Editing a nanobody against a bacterial polyketide cyclase

The nanobody covered a surface of the polyketide cyclase where one face of a helix runs beside two short strand segments and several loops, mixing nonpolar patches with acidic side chains. All structures and binding effects described here were computed, and experiments would be needed to confirm them.

Target sequence: MDGKPRVYESAVIAAPREKVWERVRDFNALPVWHPAIAKSELEGGECVGCVRHFFLQDGAELREKLLALSDLDCACVYAILESPMPLKDYVATLRLYEITATKQTFAEWFAYFDVTDPSAEAGTVETVHGVFRTGLESLVKYFA

Starting nanobody: EVQLVESGGGLVQAGGSLRLSCVASGITGGLFYAAWYRQPPGNERDWVATIYGDKTKYADSVKGRFTVSRDNAKNTLYLQMNSLEPEDTATYYCWDLSYAIWGQGTLVTVSS

Predicted structure:
């Protein structure tokens, strides 16, 4: 690992950072804004250490643990506990910055991970790219 | 524009076979994690099969009869359906995880 995330996606969203953060900060509200997610249930309250148990449109299940949430920095960090994909040591960050010149949002979504099935490595990396890109594109569209 | 288009549906006798196709256009790197669903008349959409890389998973009701496969060069997902039964009658849809999109569906009618 060369210190770079395996997947990095970003987008400019035509809204103030705080407005975008209002939509994405709720760890359990992923189905509200990400089109690949059918439903989600929160385990362990609404704090760091809680787990979102959510379902893709094909019924596949994931469990993700919230590792950090900062309203000051408009950022969250989470890990995968259970996934249909052969991922190991997955940690991802969704983070928002203000573009001071335009008052728009620069959003980035990135993850560190290993793929445990070598035959699926390139395709899995591209799938994670797609999931992050699709989520960010939905935010761009929503605030357009 | 990104879209999925299913084809290959039709009327078939019980015990027969059909092969469905789902062609993806405007997609780079799509259909690596993809699935087939079906919606029987008057019912909810049911999961049929998922392909992820070279791995496949099937609903119990179709195991041993249906086979999902993918041709990456043609950006096409296939569903081979053998030993068809009247309860397989449904509109069949494909779905792609990376773009979170559905196709328009193709109707399969199995008569006894």
């Amino acid at each position: 690992m060369d210190g770079k995330p395996r997947v990095y996606e970003s987008a400019v969203i035509a809204a103030p950072r705080e407005k975008v953060w209002e939509r994405v900060r709720d760890f359990n509200a992923l189905p509200v804004w990400h089109p690949a997610i059918a439903k989600s249930e929160l385990e362990g309250g609404e704090c760091v250490g809680c787990v979102r148990h959510f379902f893709l449109q094909d019924g596949a299940e994931l469990r993700e643990k919230l590792l950090a949430l900062s309203d000051l920095d408009c950022a969250c960090v989470y890990a995968i506990l259970e996934s249909p994909m052969p991922l190991k040591d997955y940690v991802a960050t969704l983070r928002l910055y203000e573009i001071t010149a335009t008052k728009q949002t620069f959003a980035e979504w990135f993850a560190y991970f290993d793929v445990t099935d070598p035959s699926a490595e390139a395709g899995t990396v591209e799938t994670v790219h797609g999931v992050f890109r699709t989520g960010l594109e939905s935010l761009v569209k929503y605030f357009a | 524009e990104v879209q999925l288009v299913e084809s290959g549906g039709g009327l078939v006798q019980a015990g027969g076979s059909l092969r469905l196709s789902c062609v993806a256009s405007g997609i780079t790197g799509g259909l690596f994690y993809a699935a087939w669903y079906r919606q029987p008349p008057g019912n909810e959409r049911d999961w049929v099969a998922t392909i992820y890389g070279d791995k496949t998973k099937y609903a119990d009701s179709v195991k041993g009869r249906f086979t999902v496969s993918r041709d990456n060069a043609k950006n096409t997902l296939y569903l081979q359906m053998n030993s068809l039964e009247p309860e397989d009658t449904a509109t069949y849809y494909c779905w792609d995880l990376s773009y979170a999109i559905w196709g328009q569906g193709t109707l399969v009618t199995v008569s006894s």

Residues are numbered sequentially along each chain, without antibody-specific numbering. Each design was made from the template, the best sequence up to that point, and compared with it.

The first design carried F32L in CDR1, where Phe32 had rested against the target's Ala120 and Gly123. The edit was predicted to destabilize the complex greatly, leaving no reliable binding mode. Such small target residues offer a shallow surface, which a flat ring may cover better than branched leucine.

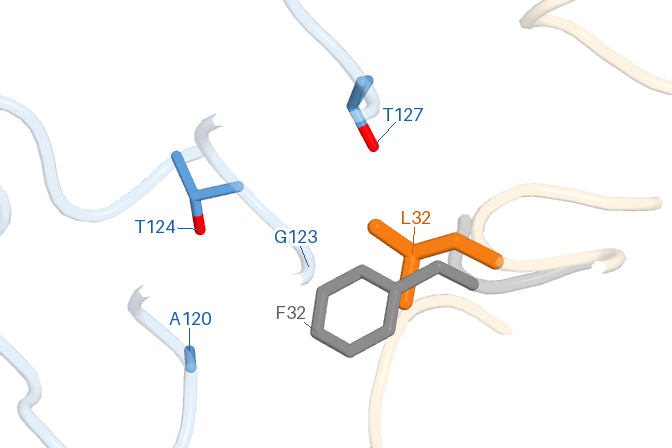
F32L is shown near Ala120 and Gly123, with the old side chain gray, the new one orange and target residues blue. Only one of the repeated predictions is pictured each time, with dashes for its possible hydrogen bonds; only those that persist from model to model count as bonds in the text.

The second design paired F32Y with S98T in CDR3, where the backbone of Ser98 had hydrogen-bonded to the target's Thr134. Together they were predicted to destabilize the complex. Tyr32 touched Gly123 but not Ala120, while Thr98 kept the backbone bond and reached Gly130. The added hydroxyl may have shifted the ring, although either edit could have been responsible.

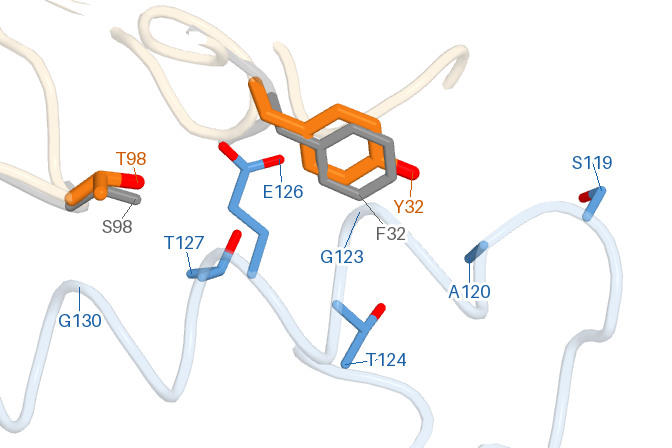
F32Y and S98T are shown with target Ala120, Gly123 and Gly130.

Y33N and Y52N replaced two tyrosines at once. Tyr33, in CDR1, had lain against the target's Leu56, Asp58 and Pro84 and hydrogen-bonded to Asp58. Tyr52, in CDR2, had contacted Met85 and Pro86 and hydrogen-bonded to Thr124. A large destabilization was predicted, and the nanobody could not be placed with confidence. Two short amides probably left too much nonpolar surface uncovered.

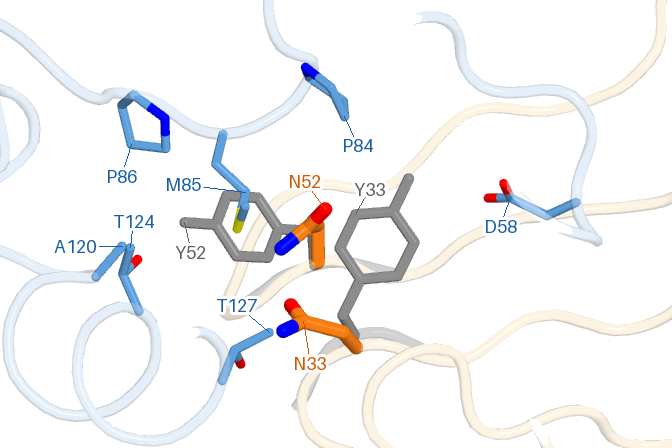
Y33N and Y52N are overlaid on the template's pose near target Asp58, Pro84 and Met85.

Next, F32H altered the ring over the target's Ala120 and Gly123, and Y99P removed a CDR3 tyrosine that had leaned on Arg133. This pair was predicted to destabilize the complex severely, with no dependable pose. Histidine is more polar than phenylalanine and proline constrains the backbone, so either might have disturbed the fit.

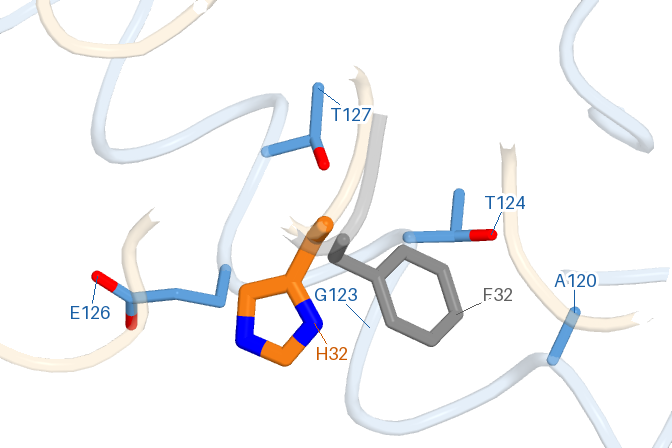
F32H is shown beside target Ala120 and Gly123.

Y33N was then combined with S98D, changing the binder residues that had hydrogen-bonded to the target's Asp58 and Thr134, respectively. The prediction was a much less stable complex of uncertain geometry. Aspartate may be unwelcome near the target's Glu126, but its effect could not be separated from the loss of tyrosine.

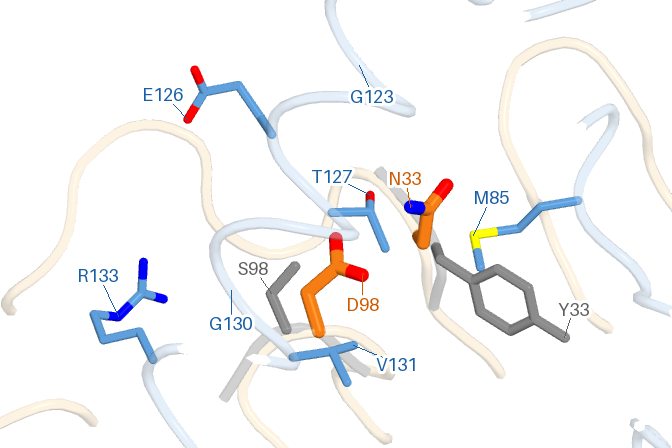
Y33N and S98D are overlaid on the template's pose near target Met85, Glu126 and Gly130.

T28D in CDR1 and K55R in CDR2 changed two residues that had made no consistent contact with the target. Predicted stability remained essentially unchanged. Asp28 stayed clear of the target, whereas Arg55 formed a salt bridge with Asp117 and a hydrogen bond to the backbone of Pro84. At the rim of an interface, such bonds may only repay the cost of displacing water. Neither edit was kept.

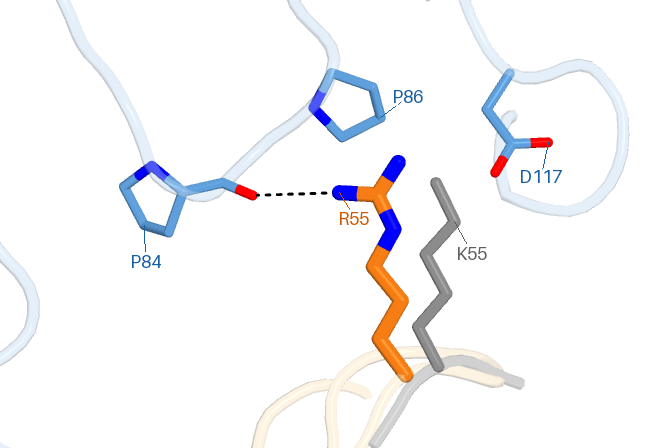
K55R is shown with target Pro84 and Asp117.

Y33N was also examined alone, removing the ring that had bridged the target's Leu56, Asp58 and Pro84. It was predicted to destabilize the complex greatly, again without a credible pose. Asparagine can form hydrogen bonds but probably lacked the reach and surface of tyrosine. This edit alone could therefore account for both earlier results that included it.

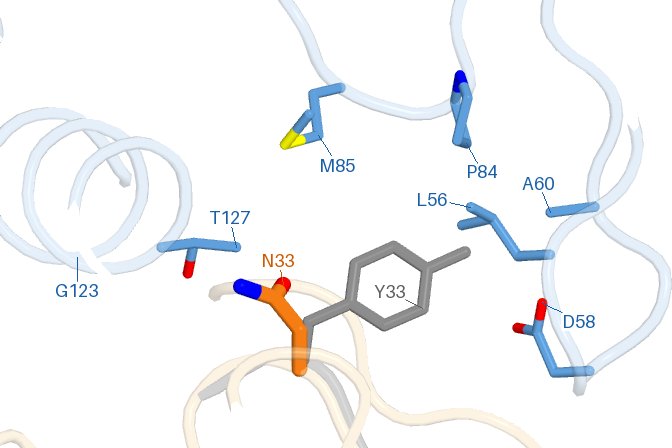
Y33N is overlaid on the template's pose among target Leu56, Asp58 and Pro84.

At the base of CDR3, W95L replaced a tryptophan that had lain against the target's Gln57. Strong destabilization was predicted, and no binding mode emerged clearly. The broad indole may both cover this target loop and support CDR3 in a way that leucine cannot.

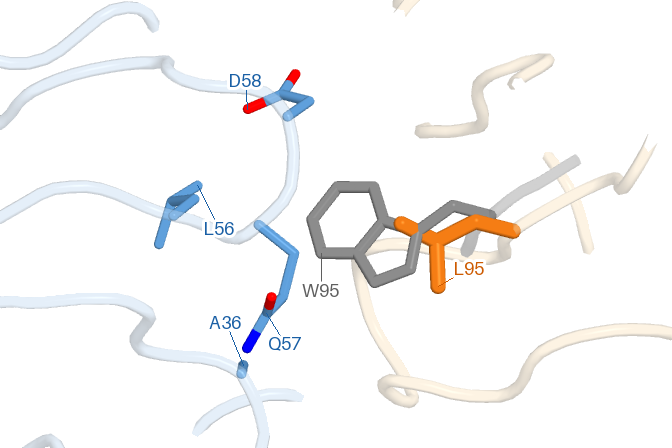
W95L is shown near target Ala36, Gln57 and Asp58.

F32R and Y52S exchanged the ring on the target's Ala120 and Gly123 and the ring on Met85 and Pro86. The resulting complex was predicted to be far less stable, and its arrangement was unresolved. A charged group and a small hydroxyl presumably suited these nonpolar patches poorly, though their separate effects were unknown.

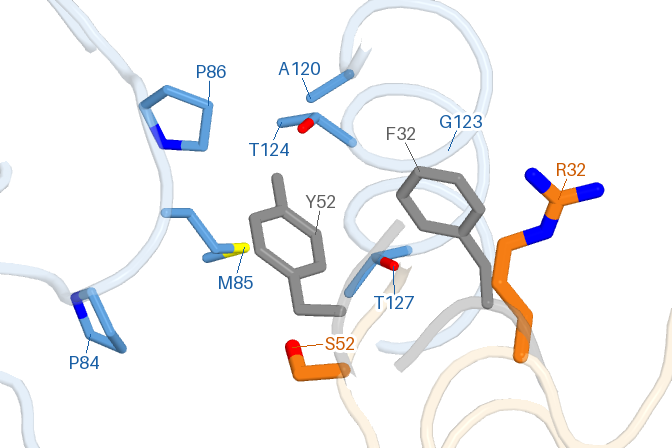
F32R and Y52S are shown with target Met85, Pro86, Ala120 and Gly123.

Y52H, again at the contact with the target's Met85 and Pro86, accompanied L97Y in CDR3, where Leu97 had nestled among Leu56, Thr127 and Val131. These edits were predicted to destabilize the complex markedly, and no trustworthy pose was obtained. Tyrosine may have crowded the leucine's niche, but histidine could also have contributed.

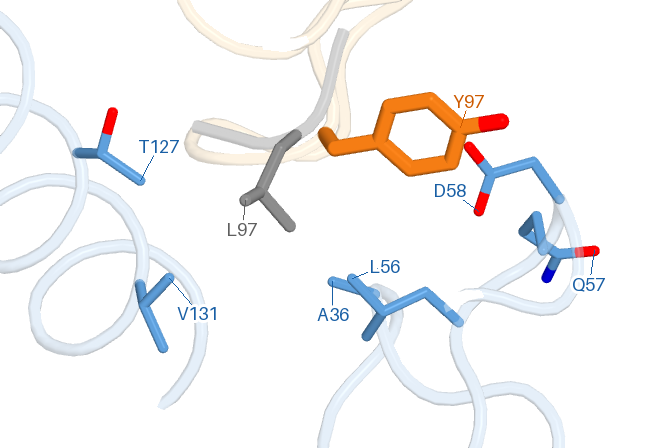
L97Y is shown among target Leu56, Thr127 and Val131.

Another design joined Y52I with S98A. Tyr52 had touched the target's Met85, Pro86 and Thr124, and Ser98 had bonded through its backbone to Thr134. The pair was predicted to stabilize the complex and was retained in a new template. Ile52 only grazed Pro84 and Met85, while Ala98 preserved the backbone bond, which needs no serine hydroxyl. Less polar side chains may have been easier to bury, but the contacts did not explain the gain or assign it to either edit.

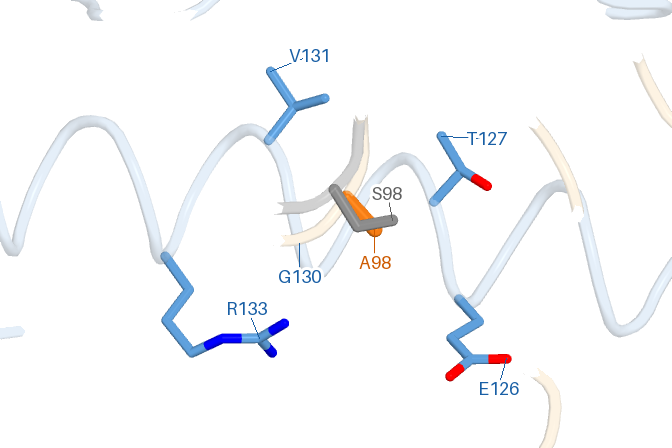
S98A is shown beside target Thr127, Gly130 and Val131.

On this template, F32Q put an amide in place of the ring covering the target's Ala120 and Gly123. It was predicted to destabilize the complex. Gln32 contacted Gly123 and Glu126. The binder's Tyr33 gained Thr127 but lost its packing against Leu56 and Asp58, and framework Tyr37 lost its hydrogen bond to the Gln57 backbone. Phe32 thus appeared to help seat other parts of the nanobody.

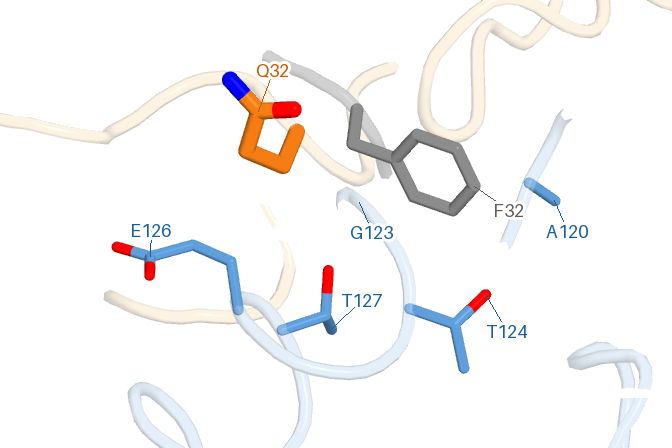
F32Q is shown with target Ala120, Gly123 and Glu126.

F32S and Y99R removed the rings that had met the target's Ala120 and Gly123 and its Arg133, respectively. A severe destabilization was predicted, with no convincing placement of the nanobody. Serine would leave the shallow patch exposed, and Arg99 might repel Arg133, but neither edit was isolated.

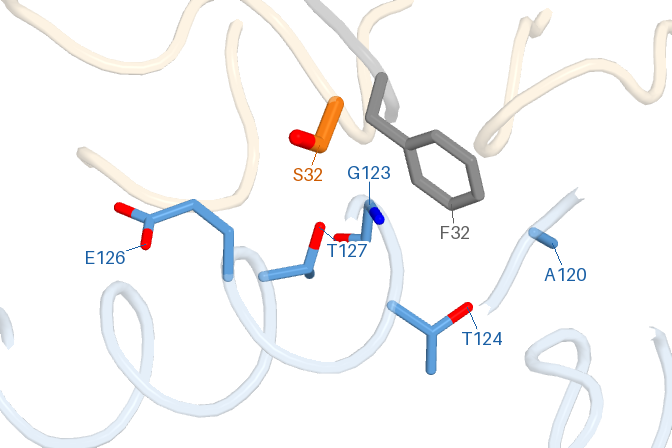
F32S is shown near target Ala120 and Gly123.

Y99T alone shortened the side chain that had rested on the target's Arg133. The edit was predicted to stabilize the complex, and it entered the template. Thr99 merely brushed Thr134, so new contacts offered little explanation. A compact, neutral residue may simply have let CDR3 settle more easily against the helix.

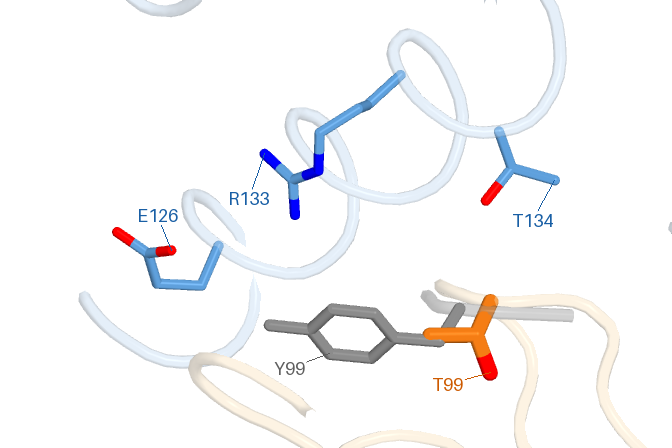
Y99T is shown with target Arg133 and Thr134.

Y33R replaced the tyrosine that hydrogen-bonded to the target's Asp58 and, in this template, contacted Leu56, Pro84 and Met85. The edit was predicted to destabilize the complex greatly, and the pose became indeterminate. Although arginine could in principle pair with Asp58, it apparently could not substitute for a rigid ring among these nonpolar residues.

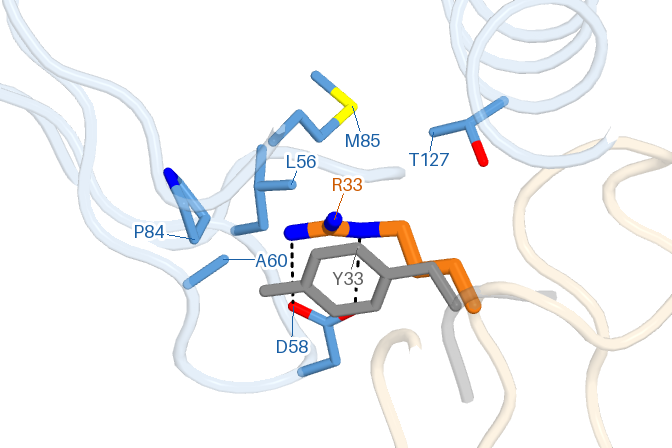
Y33R is shown among target Leu56, Asp58, Pro84 and Met85.

The best design combined Y52I, S98A and Y99T. It was predicted to form a much more stable complex than the starting nanobody, with moderate confidence in the modelled interface.

Final nanobody: EVQLVESGGGLVQAGGSLRLSCVASGITGGLFYAAWYRQPPGNERDWVATIIGDKTKYADSVKGRFTVSRDNAKNTLYLQMNSLEPEDTATYYCWDLATAIWGQGTLVTVSS

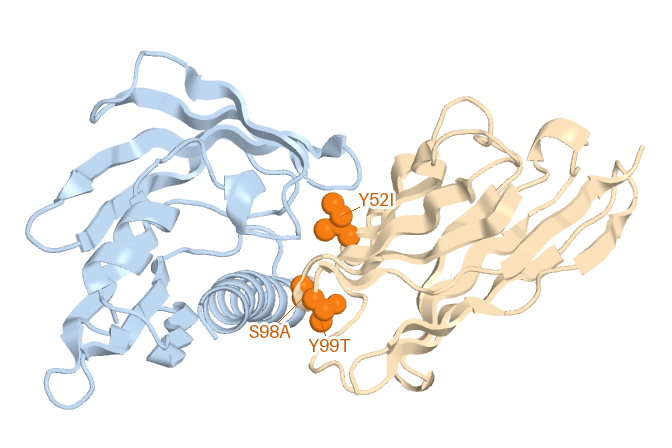
The final complex is shown with the target pale blue, the nanobody pale orange and the changed side chains as orange spheres.

Overall, the predictions favored aromatic anchors on the binder: Phe32 over the target's Ala120 and Gly123, Tyr33 between Leu56, Asp58 and Pro84, and Trp95 against Gln57. The binder's Tyr37, Trp47 and Thr50 also engaged Asp58 but were never varied, and Leu97 occupied the niche beside Val131. Compact, uncharged residues were favored at binder positions 52, 98 and 99, namely isoleucine and alanine as a pair, then threonine, with the backbone bond to the target's Thr134 intact. The predictions argued against smaller, polar or charged replacements for the anchors and, less certainly, against extra bulk at position 97, while a design with an added salt bridge at the rim offered no advantage.